The target is a DUF3293 domain-containing protein from Leptospira, and the sequence shown may be just one domain of it. The binding site combines a helical stretch with nearby loops and part of a strand, and the binder is a nanobody.

Target sequence: MDSYLKTRYLVFEPNLSIFAESFNPTLDRFLKEHGKKEWAYLTAFNPRSEVISSEKNRRRNDELKQELDGYSIFEGEGKGDDPDWIPESSFLVLGISERKAILLGKKFQQNAILIGRIGCRSKLKFLY

Starting nanobody: EVQLVESGGGLVQAGGSLRLSCVASGITLSGYLLAWYRQPPGNERDWVATIFDGDTYYADSVKGRFTVSRDNAKNTLYLQMNSLEPEDTATYYCWDIDNDIWGQGTLVTVSS

Modelled complex:
């Protein structure tokens, strides 16, 4: 729990830093600019938080990106407080429902996903 | 210059109700992303409710008891607070998230 709260969920363009259980007015304005009210931050890296090869992680993220066809997505990476943990390439997804984000997180065996709504506190949603 | 002014706070007994007002000047509230936050004594500001484009969202602790609304004719944001509990004691702030403008706050004290 605490490690997820310290994780920095970075978006490269626009340059955003998101944290769990927090608000982010820059993200809120970004959502408004795109006419969206919901978002999720998703990755397919390291299923069940087990480290796998970089090649397998890349292929898993390619599959996730295909599942996100039709959404506005923005690349980033999740980086925890542990300097030894390799950042996880990730996507900020605009206009995705909580239900759809949960289904994708479970499909790619993620222990938790980050979700939110415009002007609200982000939620760390545990899937298992 | 955008300015937000809260009012309607005061002392109320547990179980009671209050309606807070936030009057805006320098902007028309229609179409803006607006929120209520509160700061309990000795604590940080905490989210209460958000209103945007006809949708309203609430923190779990106030859901079902508080209602945020907007009167565009009066350029005023409201927070109707019902079934108040001592834990609701705080200074309440309205926030224009688009412009990053906060009001000065209005104190609500809920006695047991």
């Amino acid at each position: 729990m605490d490690s997820y709260l310290k994780t920095r969920y970075l978006v490269f363009e626009p340059n955003l830093s998101i944290f769990a259980e927090s608000f982010n007015p820059t993200l809120d304005r970004f959502l408004k600019e795109h006419g969206k009210k919901e978002w999720a931050y998703l990755t397919a890296f390291n299923p069940r938080s087990e480290v796998i090869s970089s090649e397998k992680n890349r292929r898993r993220n390619d599959e996730l990106k295909q599942e996100l066809d039709g959404y506005s997505i923005f690349e980033g990476e999740g980086k925890g407080d542990d300097p030894d943990w390799i950042p996880e390439s990730s996507f900020l997804v605009l206009g995705i429902s909580e239900r759809k984000a949960i289904l994708l997180g479970k499909k790619f065996q993620q222990n938790a996903i980050l979700i939110g709504r415009i002007g609200c506190r982000s939620k760390l949603k545990f899937l298992y | 210059e955008v300015q937000l002014v809260e009012s309607g706070g005061g002392l109320v007994q547990a179980g009671g109700s209050l309606r807070l007002s936030c009057v805006a000047s320098g902007i028309t509230l229609s179409g803006y992303l607006l929120a209520w936050y509160r700061q309990p004594p000795g604590n940080e500001r905490d989210w209460v409710a958000t209103i945007f484009d006809g949708d309203t969202y609430y923190a779990d602790s106030v859901k079902g008891r508080f209602t945020v609304s907007r009167d565009n004719a009066k350029n005023t944001l409201y927070l109707q607070m019902n079934s108040l509990e001592p834990e609701d004691t705080a200074t309440y702030y309205c926030w224009d998230i688009d412009n990053d403008i906060w009001g000065q706050g209005t104190l609500v004290t809920v006695s047991s």

Residues are numbered sequentially along each chain, with no antibody numbering scheme. The target's site comprises P25, D28, R29 and K32 in helices, R117 in a strand, and F23, K37, I118, G119, C120 and R121 in loops.

Every structure and binding effect here is computed, and none is measured. Each mutant is built on the current lead and compared with it, beginning with the starting nanobody.

## Mutant 1: D98->T

Problem: What happens when D98->T puts a neutral side chain in the binder's CDR3?

Solution: The mutant ranks far worse and is set aside. D98 rests against the target's K32 and forms a salt bridge with it. Threonine cannot supply that charge, a plausible cause, although the mutant gives no reliable structure to inspect.

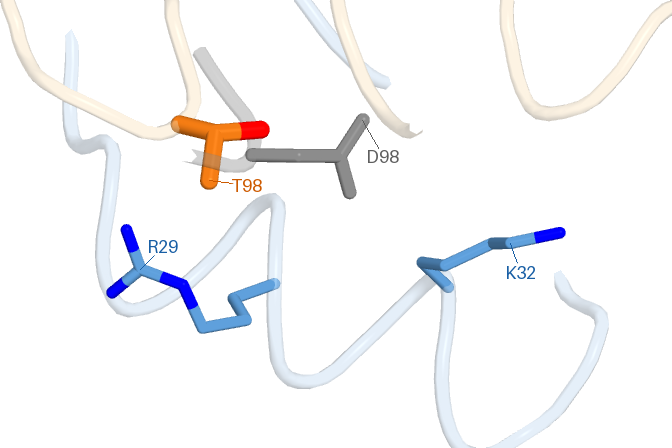
D98->T beside the target's R29 and K32, with the old side chain gray, the new one orange and target residues blue. Here and below, any dashes link polar atoms that lie close in one sampled model; some don't hold up in repeat predictions, and the text doesn't count them.

## Mutant 2: D53->E

Problem: In CDR2, D53->E lengthens an acid by one methylene. Does that matter?

Solution: The modelled interaction gets stronger, and this mutant becomes the current lead. Both acids touch the target's K37 and form a salt bridge to it, so the contacts alone do not explain the gain. Glutamate's extra reach may allow a more relaxed pairing.

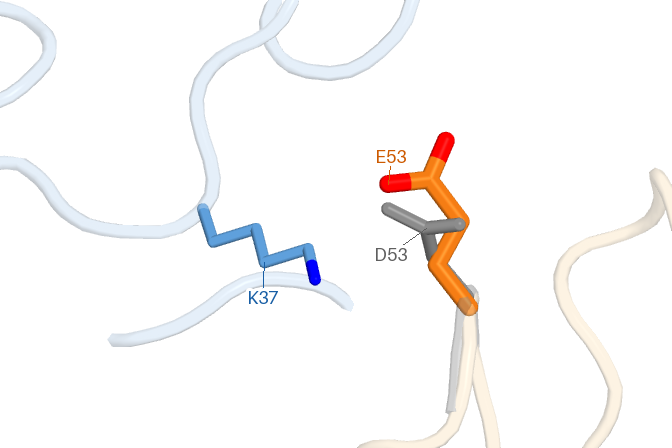
D53->E beside the target's K37.

## Mutant 3: F52->R

Problem: How does the binder fare with F52->R, which trades a CDR2 ring for a positive charge?

Solution: It is expected to be a much weaker binder, so F52 stays. The ring lies against the target's K32, K37 and I118, and lysine's hydrocarbon stem makes a good partner for an aromatic face. Arginine removes the ring and probably repels both lysines. No dependable binding arrangement emerges.

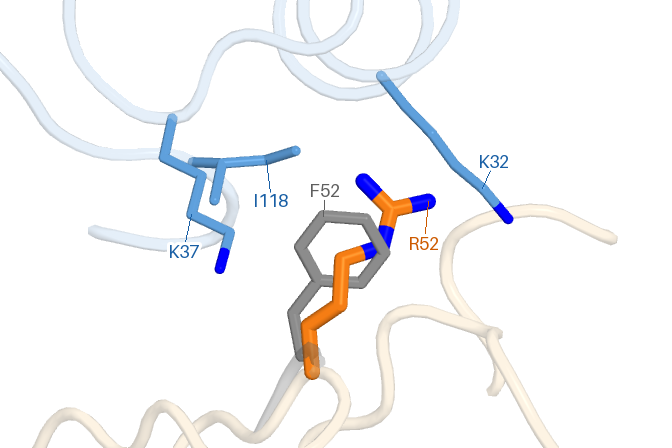
F52->R laid onto the earlier design's pose, with the target's K32, K37 and I118.

## Mutant 4: L33->D

Problem: L33->D places an acid in CDR1. What follows?

Solution: The mutant is far inferior by the score and is dropped. L33 nestles against the target's D28 and I118. Aspartate would offer I118 little nonpolar surface and bring like charge close to D28, which may be why the complex cannot be modelled with confidence.

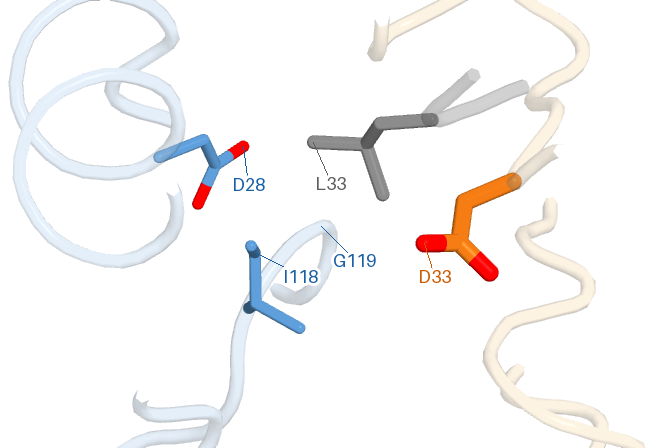
L33->D among the target's D28, I118 and G119.

## Mutant 5: E53->T

Problem: What does the shorter, uncharged side chain of E53->T do in CDR2?

Solution: The modelled interaction gets much weaker, and E53 is retained. Glutamate pairs with the target's K37, whereas the threonine mutant has no trustworthy placement. Since aspartate also makes that salt bridge, negative charge seems to be the requirement here and length a refinement.

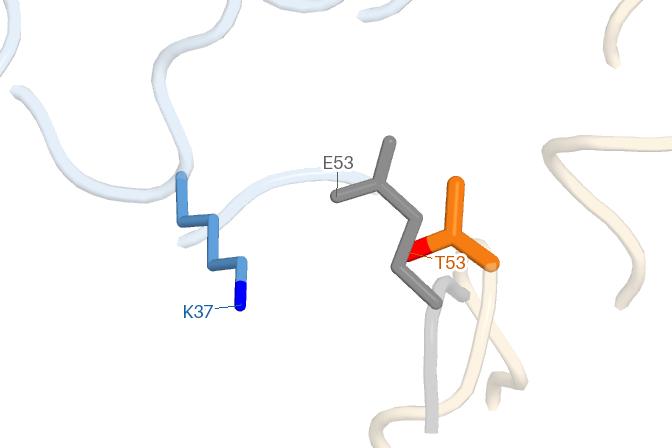
E53->T beside the target's K37.

## Mutant 6: D55->Y

Problem: Further along CDR2, D55->Y exchanges an acid for an aromatic ring. How does it rank?

Solution: It ranks far worse, leaving the current lead in place. Tyrosine touches the target's K37, but D55's salt bridge is gone, and the binder's E53 no longer lies snugly against that lysine. The new contact appears to be a poor substitute for charge pairing.

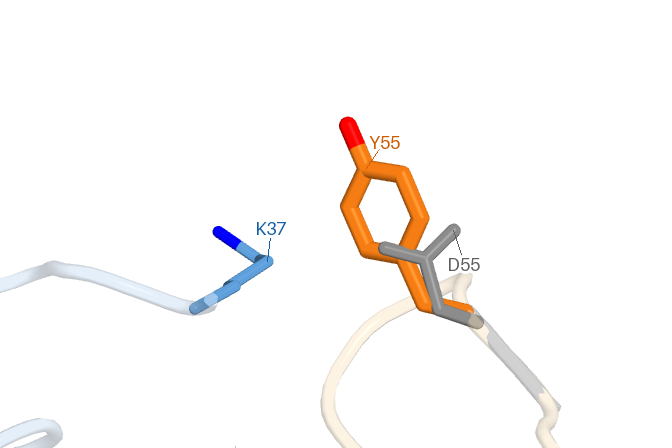
D55->Y beside the target's K37.

## Mutant 7: Y57->W

Problem: Y57->W enlarges an aromatic side chain in CDR2. What is the effect?

Solution: A much weaker binder is expected, and the mutation is discarded. Y57 sits against the target's R117 and C120. Tryptophan is wider and lacks the hydroxyl, so it may fit this surface poorly, but its position is too uncertain to confirm that.

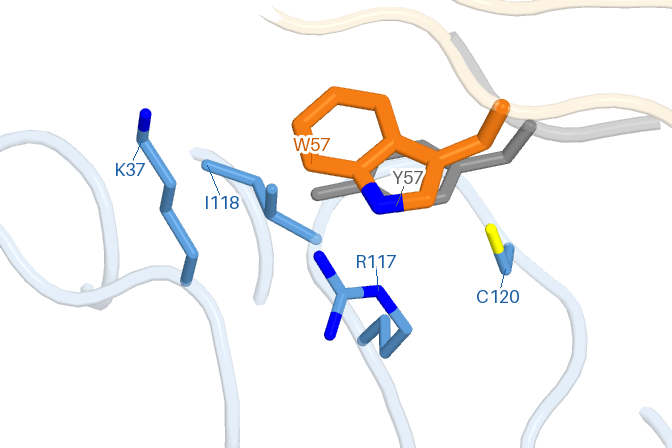
Y57->W with the target's K37, R117, I118 and C120.

## Mutant 8: I97->D

Problem: How does CDR3 respond when I97->D turns a hydrophobic residue into an acid?

Solution: By the score, this mutant is far inferior and goes no further. I97 contacts the target's P25 and makes a backbone hydrogen bond with the target's R29. The mutant yields no convincing complex. Even with an arginine nearby, nonpolar contact with the proline ring probably matters more than added charge.

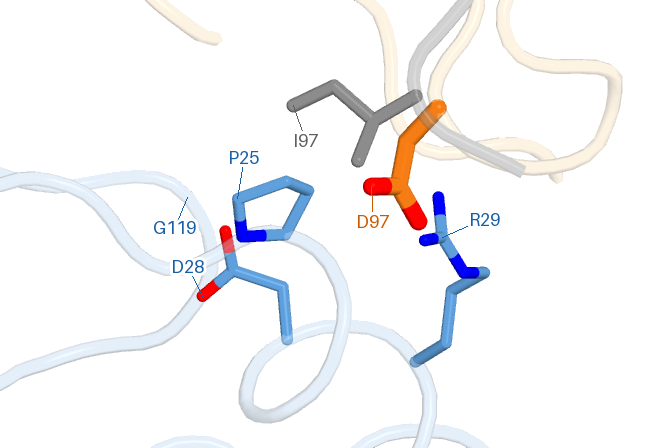
I97->D laid onto the earlier design's pose, with the target's P25, D28, R29 and G119.

## Mutant 9: Y57->Q

Problem: What if Y57->Q gives this CDR2 position a flexible amide?

Solution: The modelled interaction weakens greatly, so Y57 remains. Glutamine has no ring to lay against the target's R117 and C120, and no reliable structure results. Taken with the tryptophan mutant, this suggests that the site prefers tyrosine's particular shape over either polarity or aromaticity alone.

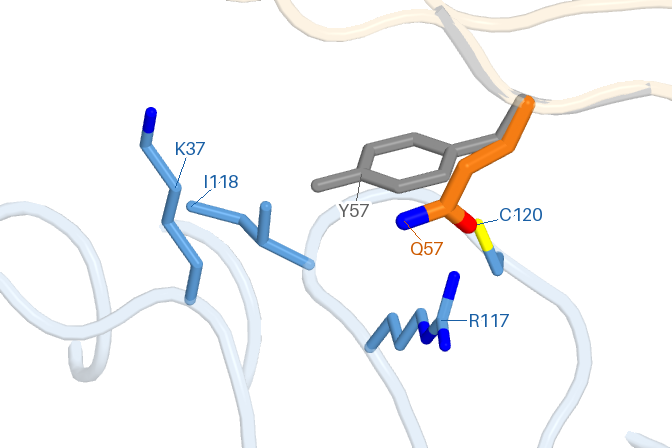
Y57->Q laid onto the earlier design's pose, with the target's K37, R117, I118 and C120.

## Mutant 10: L33->P

Problem: L33->P introduces a rigid ring into the CDR1 backbone. How does the design fare?

Solution: It ranks far worse and is not kept. Proline reaches less far than leucine toward the target's D28 and I118, and it removes a backbone NH. Lost contact or a distorted backbone could be responsible, and the uncertain structure cannot distinguish them.

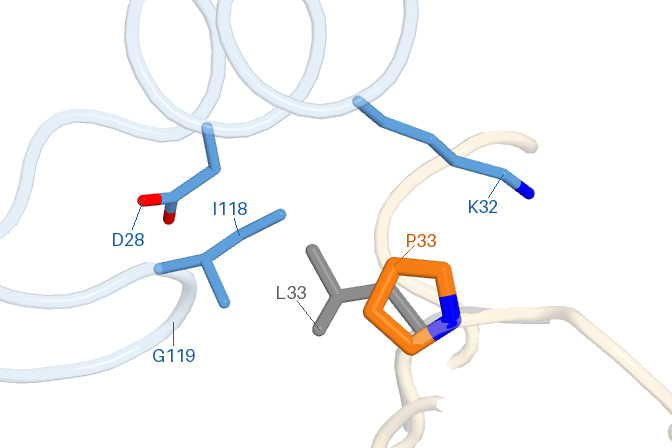
L33->P laid onto the earlier design's pose, with the target's D28, K32, I118 and G119.

## Mutant 11: T50->Y

Problem: What comes of T50->Y, which replaces a small CDR2 side chain with a large one?

Solution: The mutant is expected to be a far weaker binder, and T50 stays. Threonine sits against the target's G119 and hydrogen bonds to its backbone. Glycine allows a close approach that probably leaves no room for tyrosine, though no credible complex is available to show a clash.

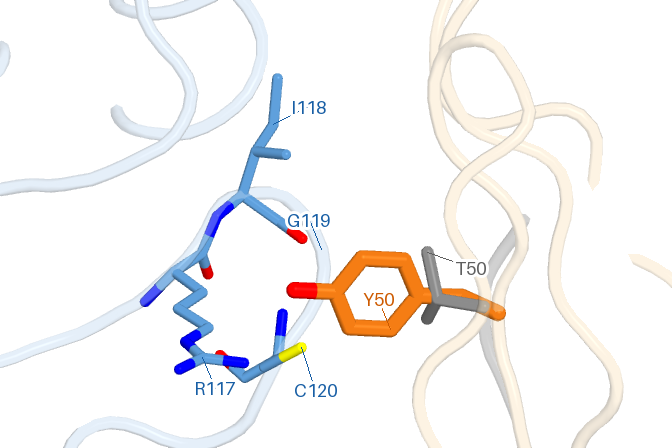
T50->Y laid onto the earlier design's pose, with the target's R117, I118, G119 and C120.

## Mutant 12: D98->N

Problem: In CDR3, D98->N keeps the side chain's shape but removes its charge. What is the result?

Solution: The modelled interaction gets much weaker, and the current lead holds. Asparagine still touches the target's K32 but forms no salt bridge, and the backbone hydrogen bond between the binder's G31 and that lysine also disappears. With size nearly unchanged, charge is the likely difference.

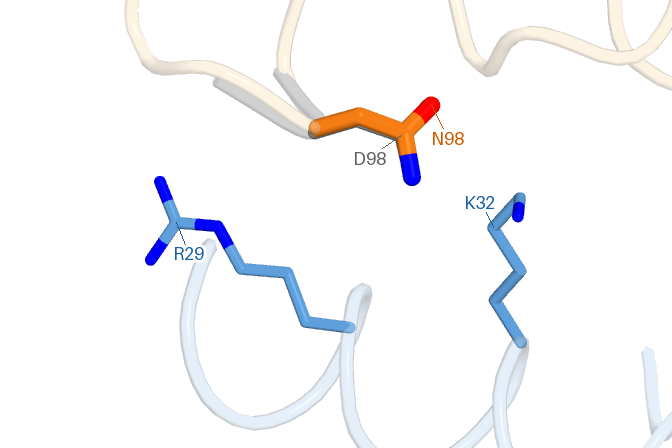
D98->N beside the target's R29 and K32.

## Mutant 13: L33->I

Problem: L33->I moves the branch point of a CDR1 side chain. Does the ranking change?

Solution: The mutant is superior by the score and becomes the current lead, carrying E53 with it. Isoleucine keeps the contacts with the target's D28 and I118 and adds one with K32, while the binder's framework residue W47 loses touch with the target's F23. Given the aspartate and proline results, a branched hydrophobic side chain seems to suit this spot, with isoleucine filling it better.

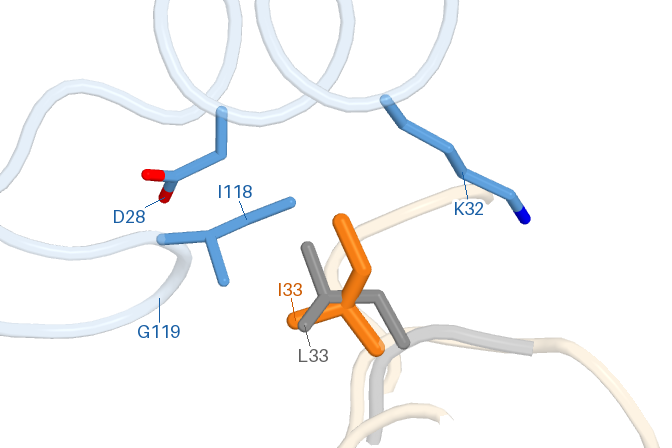
L33->I among the target's D28, K32, I118 and G119.

## Mutant 14: D98->T

Problem: How does the CDR3 mutation D98->T fare now that the binder carries I33 and E53?

Solution: It ranks worse, though by less than before, and D98 is kept. Threonine touches the target's K32 and makes a backbone hydrogen bond with R29, but the salt bridge is lost. Contact with the target's F23 shifts from the binder's Y37 to its W47. These adjustments apparently fall short of replacing the charge.

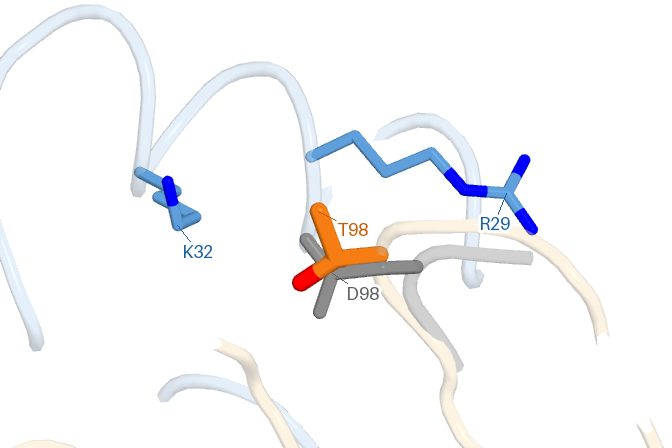
D98->T beside the target's R29 and K32.

## Mutant 15: Y32->N

Problem: What happens when Y32->N swaps a ring for a small amide in the binder's CDR1?

Solution: The modelled interaction is essentially unchanged, and the current lead keeps Y32. Both side chains only graze the target's K32, so there is probably little at this position to lose.

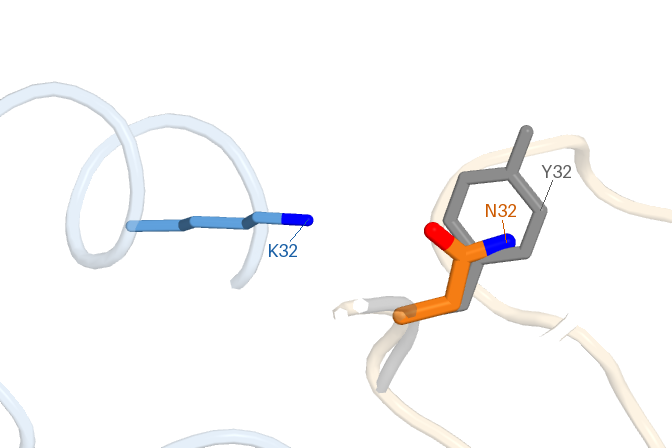
The binder's Y32->N near the target's K32.

## Mutant 16: F52->A

Problem: F52->A trims a CDR2 side chain to a methyl group. What does that do?

Solution: The mutant is expected to be a much weaker binder and is set aside, with no dependable structure. Alanine cannot span the target's K32, K37 and I118 as phenylalanine does. Unlike arginine, it adds no charge, which suggests that losing the ring is costly in itself.

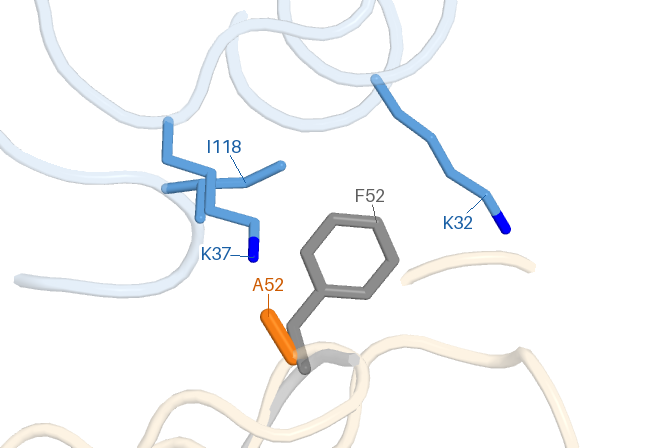
F52->A laid onto the earlier design's pose, with the target's K32, K37 and I118.

## The overall best design

The best design is mutant 13, which carries D53->E and L33->I. It ranks far better than the starting nanobody, and its predicted interface is moderately confident.

Final nanobody: EVQLVESGGGLVQAGGSLRLSCVASGITLSGYILAWYRQPPGNERDWVATIFEGDTYYADSVKGRFTVSRDNAKNTLYLQMNSLEPEDTATYYCWDIDNDIWGQGTLVTVSS

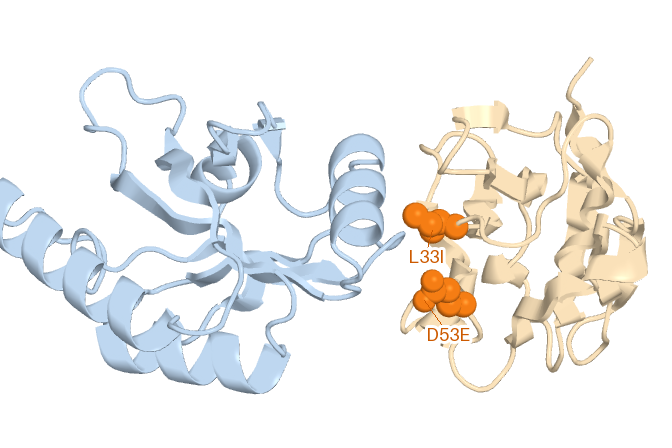
The whole final complex, with the target pale blue, the binder pale orange and the side chains that differ from the start as orange spheres.

## What this target wants from a binder

The predictions favor acids facing the target's lysines: binder D98 for K32, and binder E53 and D55 for K37, with glutamate preferred to aspartate at 53. Between those lysines they favor the binder's F52 ring, and against the target's D28, K32 and I118 they favor isoleucine at 33. The binder's hydrophobic I97 suits the target's P25, its small T50 suits the backbone of G119, and its Y57 suits R117 and C120.

The binder's G31, Y37, D46, W47 and W95 also contribute modelled contacts, including a salt bridge from D46 to the target's R121, but their side-chain preferences are untested. Binder position 32 accepts asparagine as readily as tyrosine.

The predictions argue against neutralizing the binder's acids at 53, 55 or 98, placing aspartate at 33 or 97, or putting proline at 33. They also disfavor a bulky ring at 50, arginine or alanine at 52, and tryptophan or glutamine at 57.